Engineer: The site on this FUSC family protein from an unclassified Mesorhizobium is a helical surface that mixes nonpolar side chains with charged ones. A minibinder has to cover it while paying for any water it strips from polar groups.

The target sequence is MSVETALAQLLRMLHRRALNLATLPDDERDPHYDRIRRCCCGAAEHIGQSPDDAAITANSMVEFTRAMVGIIEARHE

The starting binder is MTDEEHVAEIFEKKYPDLLAMMTPEQRKEDIKTVAKLVEATEAGDEEKWQKYYEELARIFLGSEKLSKDFGEGTVHWLVKNLA

A model of the two together, with the target as the first chain:
Amino acid sequence: MSVETALAQLLRMLHRRALNLATLPDDERDPHYDRIRRCCCGAAEHIGQSPDDAAITANSMVEFTRAMVGIIEARHE
Amino acid sequence: MTDEEHVAEIFEKKYPDLLAMMTPEQRKEDIKTVAKLVEATEAGDEEKWQKYYEELARIFLGSEKLSKDFGEGTVHWLVKNLA
């Protein structure tokens, strides 16, 4: 599987999580964002990223997910 | 406000680190692609999802800084563990 195809699959998975998260109360969303952040940090450090770079990678994925939740909510209202 | 303007506002608020790693042209294409994803989502057209996420992934990988973060090992591991 190419890196491009795998990344597209990852972004689609985050989009599906955002669809589900948008149906939850705000106080139930934070554990899911925390899980995404921890998984991304772990993966980035596993392949040799510094802690600072791993934090950027993790934050980017959480930011993408949060943005999609916000867009979904805005369009449902 | 247009869909693109709405997406741009949200991305700038929520995506500052990602956008900072892109050229202005890449940011523009990213925002256009996400706006199309929103339309496809509302239409339930998953075939367009695949097309537009492949375009979005290409934009991310075209950035020298972002491609380091989304190397094959990281993406593969994340797909395995987030599924």

How are the mutants compared?

Analyst: Every structure and outcome here is computed, not measured, and reflects how a model judges the predicted interface. Each mutant edits the incumbent, the best binder so far, and is compared with it.

Engineer: Rate p.Asp69Leu as a change to binding.

Analyst: Strongly beneficial, by prediction. In binder helix 5, Asp69 rests against target Thr57. Leucine instead meets target Asp53 and Ile56, with a backbone hydrogen bond to target Gln49. The likely benefit is that a carboxylate near the target's acidic Asp53 gives way to nonpolar surface that suits its Ile56. This mutant becomes the incumbent.

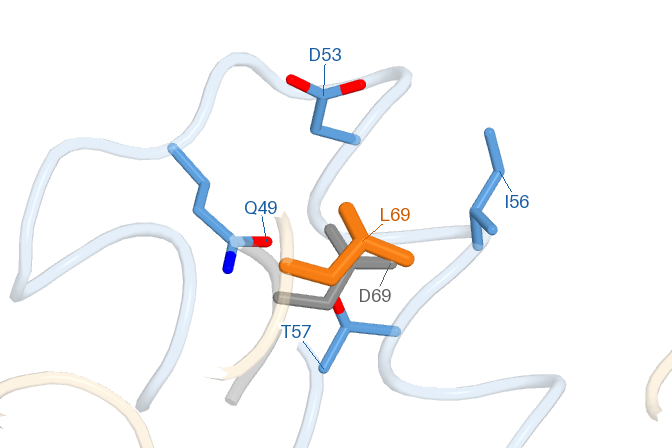
The p.Asp69Leu edit, with the old side chain gray, the new one orange, and target Gln49, Asp53, Ile56 and Thr57 blue. In every panel, a dashed line is a polar contact in that particular model; the text counts only contacts that most of the models share.

Engineer: What is the expected outcome of p.Pro16Tyr + p.Phe60Leu against that incumbent?

Analyst: Binding is expected to be severely impaired. Binder position 16 only grazes target Glu63 with either residue. In helix 4, binder Leu60 still reaches target Leu7 and Leu11, as phenylalanine does, but elsewhere binder Tyr15 leaves target Ala67 and binder Leu18 leaves target Phe64. The smaller side chain may fill its space poorly, or losing proline may shift helix 2. The effects cannot be separated, and neither edit is kept.

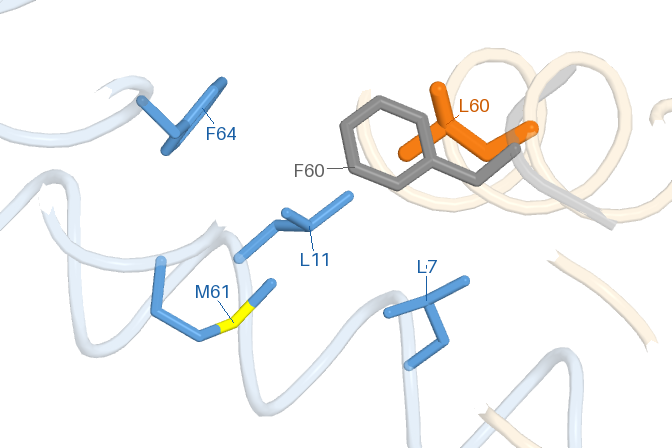
The p.Phe60Leu edit among target Leu7, Leu11, Met61 and Phe64.

Engineer: Is binding diminished in the p.Phe70Asn mutant?

Analyst: Yes, predicted binding is greatly diminished. From a binder loop, Phe70 lies against target Thr57 and Met61, whereas asparagine touches target Val3. The neighboring binder Leu69 also loses its hydrogen bond and packing. The ring probably anchors this whole stretch, and a new salt bridge from binder Lys68 to target Asp53 does not compensate.

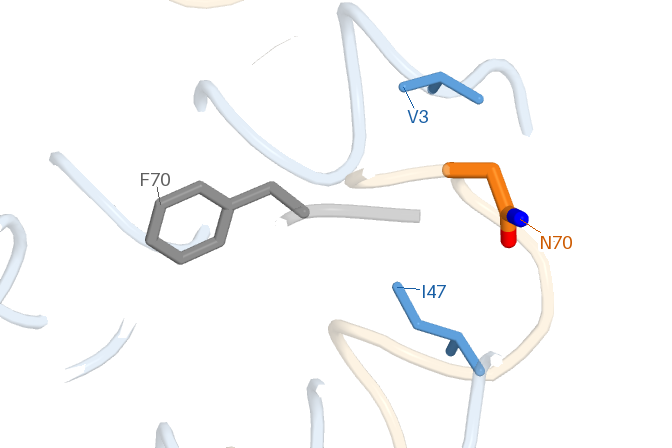
The p.Phe70Asn edit near target Val3 and Ile47, with the old binder overlaid on the new pose.

Engineer: Does the p.Leu78Lys mutant lose affinity?

Analyst: Yes, it loses affinity in the model. Binder Leu78, in helix 6, nestles among target Leu10, Cys40 and Ala43, while lysine only brushes that alanine. This largely nonpolar patch presumably offers a charged amine nothing in exchange for its water.

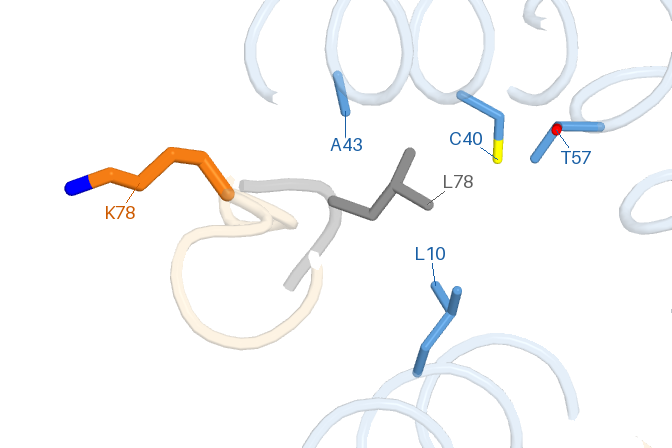
The p.Leu78Lys edit beside target Leu10, Cys40, Ala43 and Thr57.

Engineer: Should I prioritize p.Tyr15Leu + p.Leu78Lys when choosing binders to make?

Analyst: No, predicted binding falls steeply. In the incumbent, loop residue Tyr15 covers target Glu63, Arg66 and Ala67, and binder Leu78 occupies its nonpolar patch. The mutant cannot be placed reliably on the target, so its contacts are unknown. Since p.Leu78Lys alone costs less, removing the tyrosine appears to add to the damage.

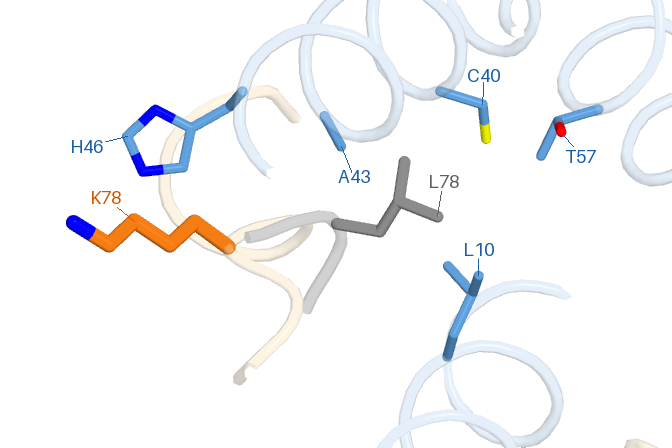
The p.Leu78Lys edit of the double mutant, with target Leu10, Cys40, Ala43, His46 and Thr57.

Engineer: How would you rate p.Asp3Leu + p.Asn81Glu?

Analyst: Beneficial, according to the prediction. In binder helix 1, Asp3 forms a salt bridge with target Arg75, and leucine lies against that arginine instead. Arginine has a hydrocarbon stem as well as a charge, so a nonpolar partner is plausible. Binder position 81 only skims target Cys39 and Ala43 before and after, while binder Val75 gains target Leu10. Neither edit can take sole credit, and both pass into the new incumbent.

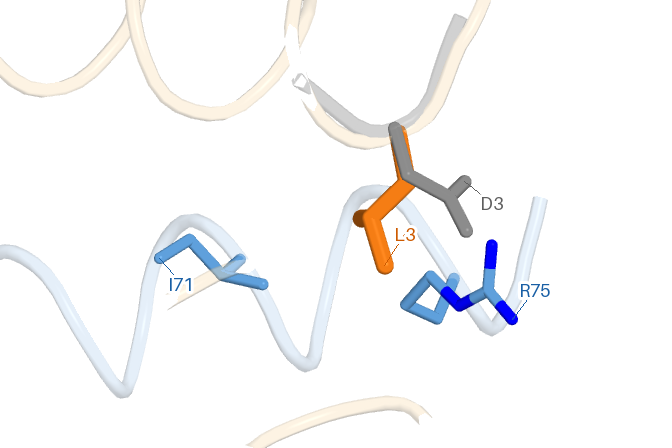
The p.Asp3Leu edit next to target Ile71 and Arg75.

Engineer: Report the expected outcome of p.Val38Tyr relative to the incumbent.

Analyst: Modelled binding is impaired. Binder Val38, in helix 3, touches target Ile71. Tyrosine keeps that contact, reaches target His15, Met68 and Ile72, and hydrogen-bonds to the histidine and the methionine's backbone. Those additions do not explain the decline. Contacts also shift around binder Tyr15, so accommodating the ring may carry a cost. Valine stays.

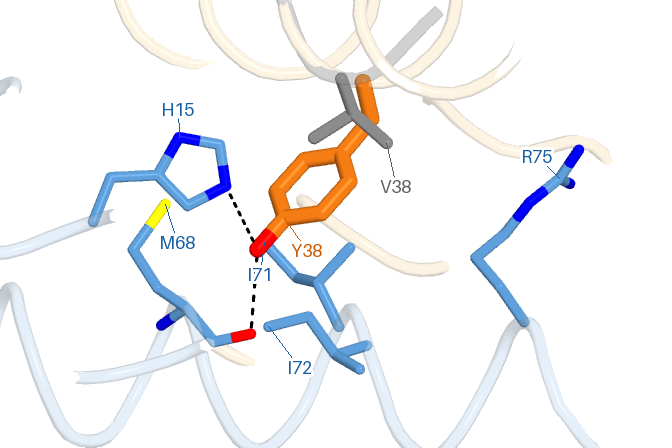
The p.Val38Tyr edit among target His15, Met68, Ile71, Ile72 and Arg75.

Engineer: Does p.Leu56Met diminish binding?

Analyst: Yes, computed binding is diminished. Both side chains reach from binder helix 4 to target Leu11 and Phe64, and contacts elsewhere are both gained and lost, leaving no clear cause. Branched leucine may hold the required shape more readily than flexible methionine.

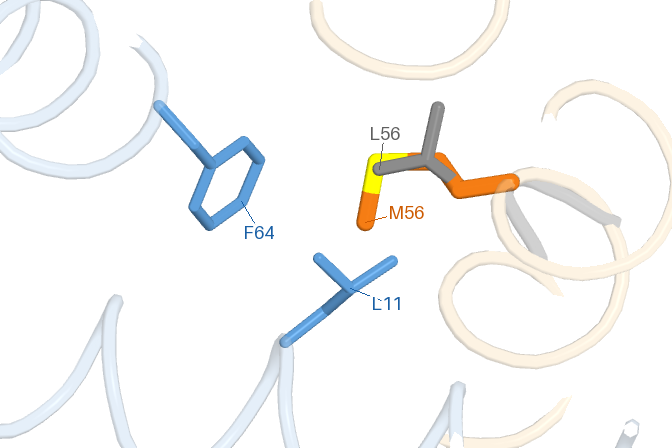
The p.Leu56Met edit with target Leu11 and Phe64.

Engineer: Is affinity lost with p.Leu3Ala?

Analyst: Yes, a loss is predicted. Binder Leu3 leans on target Arg75, which alanine scarcely reaches. Binder His6 and Val38 pick up contact with that arginine, but apparently cannot replace the longer side chain.

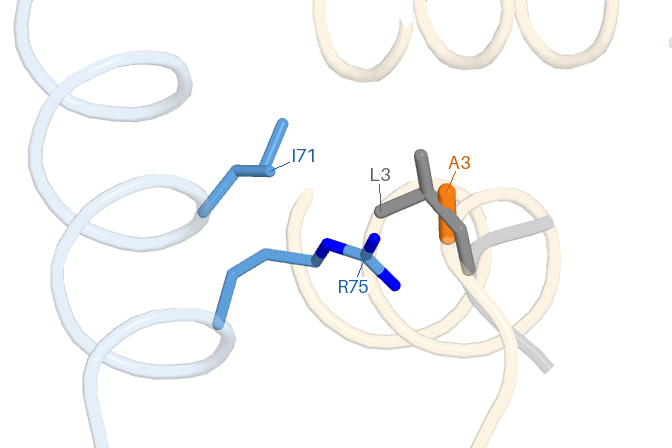
The p.Leu3Ala edit beside target Ile71 and Arg75.

Engineer: Does p.Leu3Met deserve priority?

Analyst: No, expected binding falls. Methionine retains leucine's contact with target Arg75, so the contacts give no evident reason. Taken with alanine, it suggests that binder position 3 depends on shape as well as reach. The incumbent keeps leucine.

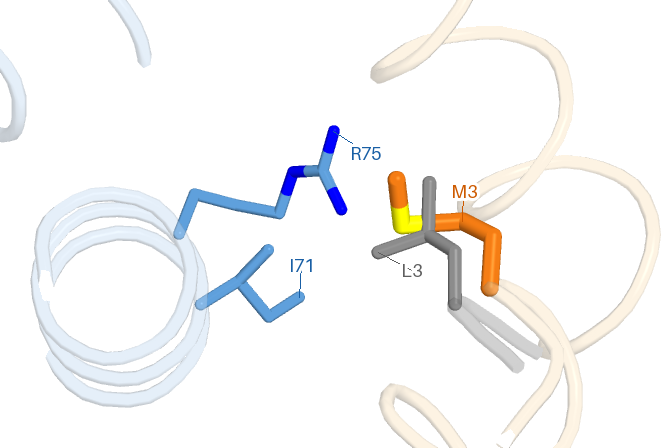
The p.Leu3Met edit beside target Ile71 and Arg75.

Engineer: Give me your rating of p.Leu69Lys.

Analyst: Harmful, in the prediction. Like leucine, lysine contacts target Ile56 and has the backbone hydrogen bond to target Gln49. It also touches target Thr57 and forms a salt bridge with target Asp53. That pairing may not repay the cost of partly dehydrating the charges, which would fit leucine outranking both aspartate and lysine here.

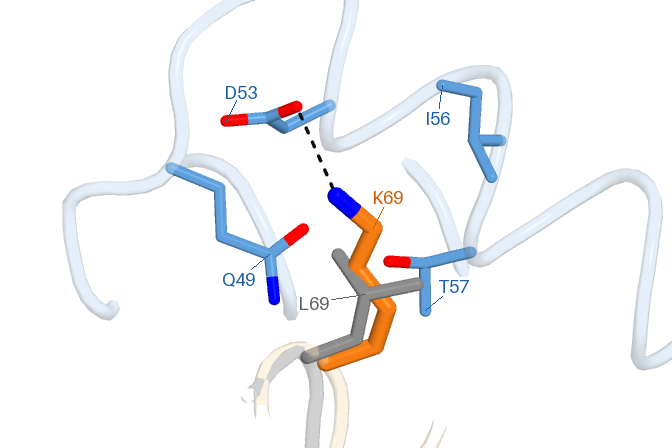
The p.Leu69Lys edit with target Gln49, Asp53, Ile56 and Thr57.

Engineer: How is p.Val7Met expected to compare with the incumbent?

Analyst: Its predicted binding is weaker. Valine and methionine both meet target Ile71 from binder helix 1, and binder Val38 gains target Arg75, so the contacts leave this unexplained. Perhaps compact valine already fills the available space.

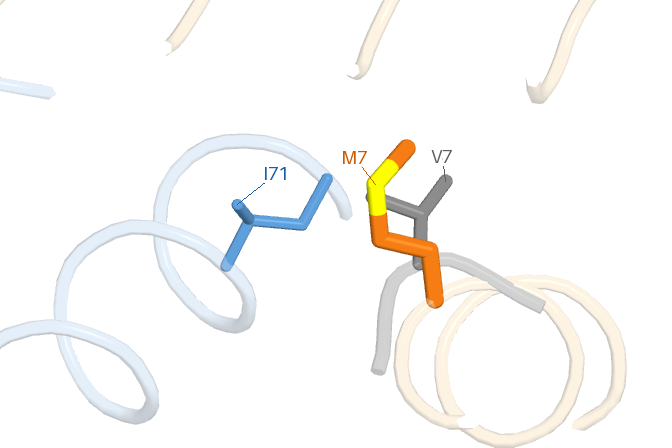
The p.Val7Met edit against target Ile71.

Engineer: Is binding diminished with p.Val79Glu + p.Leu82Val?

Analyst: Yes, sharply so in the model. In helix 6, binder Val79 contacts target Gln9 and Leu10, and glutamate exchanges the latter for target Met13. At binder position 82, valine keeps the packing and backbone hydrogen bond with target Arg17 but trades target Cys39 for Met13. Binder Val75 also loses target Leu10. Bringing a charge near that leucine and uncovering it may be costly, though the shorter side chain at binder position 82 could contribute too.

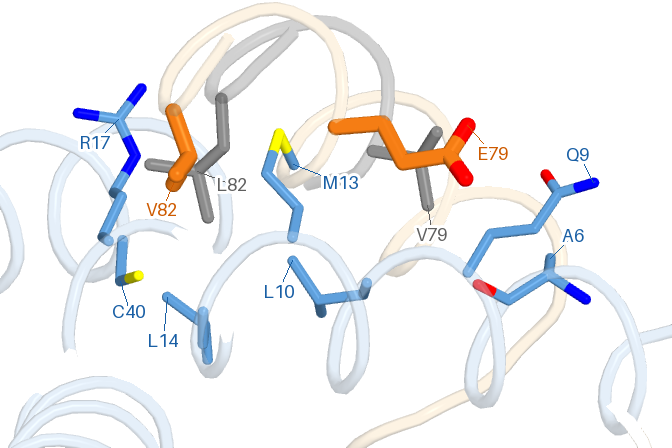
The p.Val79Glu + p.Leu82Val edits near target Gln9, Leu10, Met13 and Arg17.

Engineer: Does the p.Glu42Asn mutant give up affinity?

Analyst: Yes, computed affinity drops. Binder Glu42, in helix 3, forms a salt bridge with target Arg75. The shorter, neutral asparagine hardly touches it, so both the reach and the charge of glutamate probably matter.

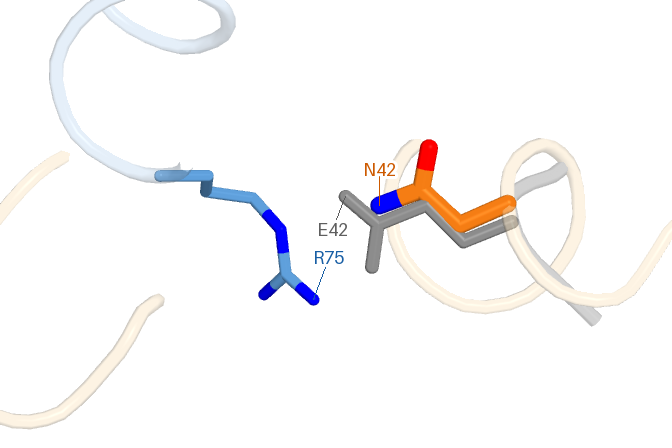
The p.Glu42Asn edit facing target Arg75.

Engineer: Should I put p.Asp30Phe forward for making?

Analyst: Yes, predicted binding rises. Binder Asp30, also in helix 3, has no consistent partner on the target, while phenylalanine settles against target Phe64. Covering that aromatic surface is the likely gain. Binder Leu37 also reaches target His15, and binder Tyr15 shifts from target Phe64 to Glu63 and Arg66. The edit joins the incumbent.

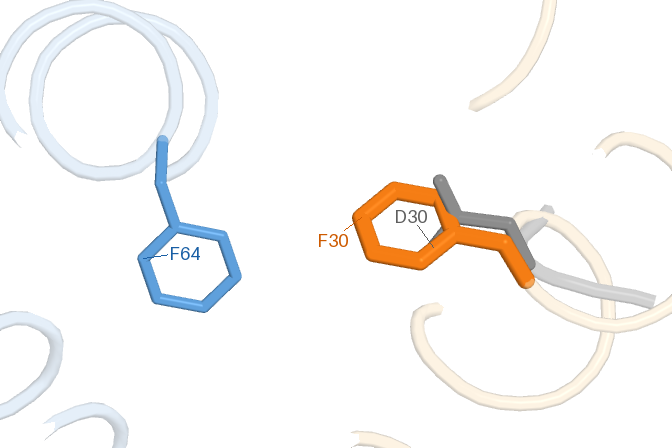
The p.Asp30Phe edit next to target Phe64.

Engineer: Rate p.Leu3Pro + p.Leu18Phe for its effect on binding.

Analyst: Harmful, as modelled. Binder Pro3 still touches target Arg75. Binder Phe18 keeps leucine's contact with target Phe64 and adds target Ser60, but loses the backbone hydrogen bond to target Glu63. Binder Asp17 also loses its hydrogen bonds to target Asn59 and Glu63. The larger ring may displace helix 2, although proline could share the blame. Neither edit is kept.

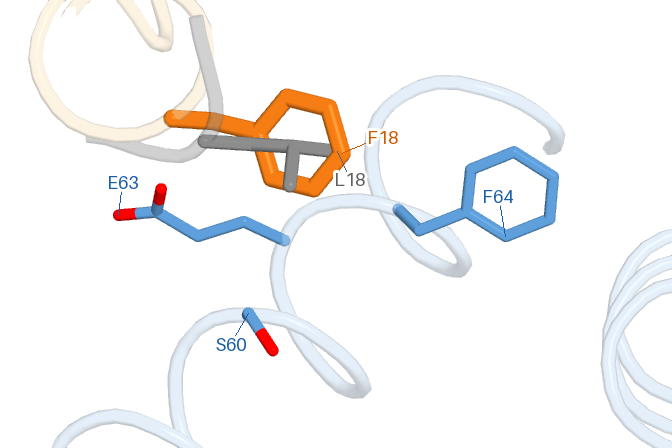
The p.Leu18Phe edit among target Ser60, Glu63 and Phe64.

Engineer: Which design ranks highest overall?

Analyst: The one carrying p.Asp3Leu + p.Asp30Phe + p.Asp69Leu + p.Asn81Glu. It is predicted to bind far better than the start, and its interface is modelled with confidence.

Its sequence is MTLEEHVAEIFEKKYPDLLAMMTPEQRKEFIKTVAKLVEATEAGDEEKWQKYYEELARIFLGSEKLSKLFGEGTVHWLVKELA

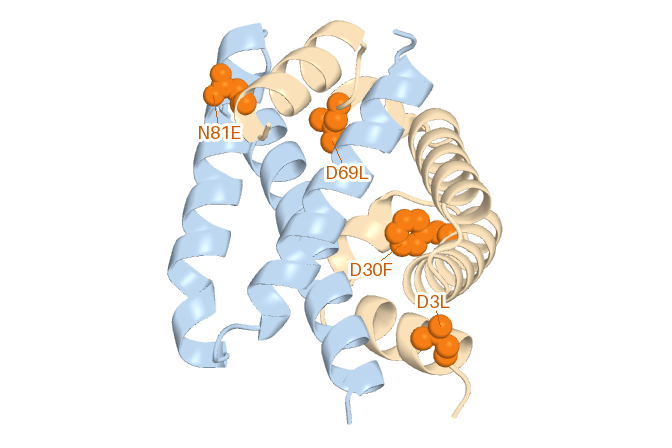
The whole final complex, with the target pale blue, the binder pale orange, and side chains that differ from the start as orange spheres.

Engineer: What does this target want from a binder?

Analyst: The predictions favor well-fitted nonpolar side chains across the site. The clearest cases are binder Leu69 against target Asp53 and Ile56, binder Phe70 against target Thr57 and Met61, and binder Leu78 among target Leu10, Cys40 and Ala43. Target Phe64 is well served by binder Phe30 and Leu56, and target Ile71 by compact valines at binder positions 7 and 38. Keeping binder Tyr15, Phe60, Val79 and Leu82 also looks prudent, though that evidence comes from paired edits.

At target Arg75, the favored arrangement combines packing from binder Leu3 with a salt bridge from binder Glu42. The hydrogen bonds from binder Asp17 and Leu18 to target Glu63 may also be worth preserving.

The predictions argue against charges at binder positions 69 and 78, a small polar residue at 70, a bulky ring at 38, and methionine in place of the branched residues at 3, 7 and 56. They appear to favor a side chain that fits its place over one that simply touches more of the target.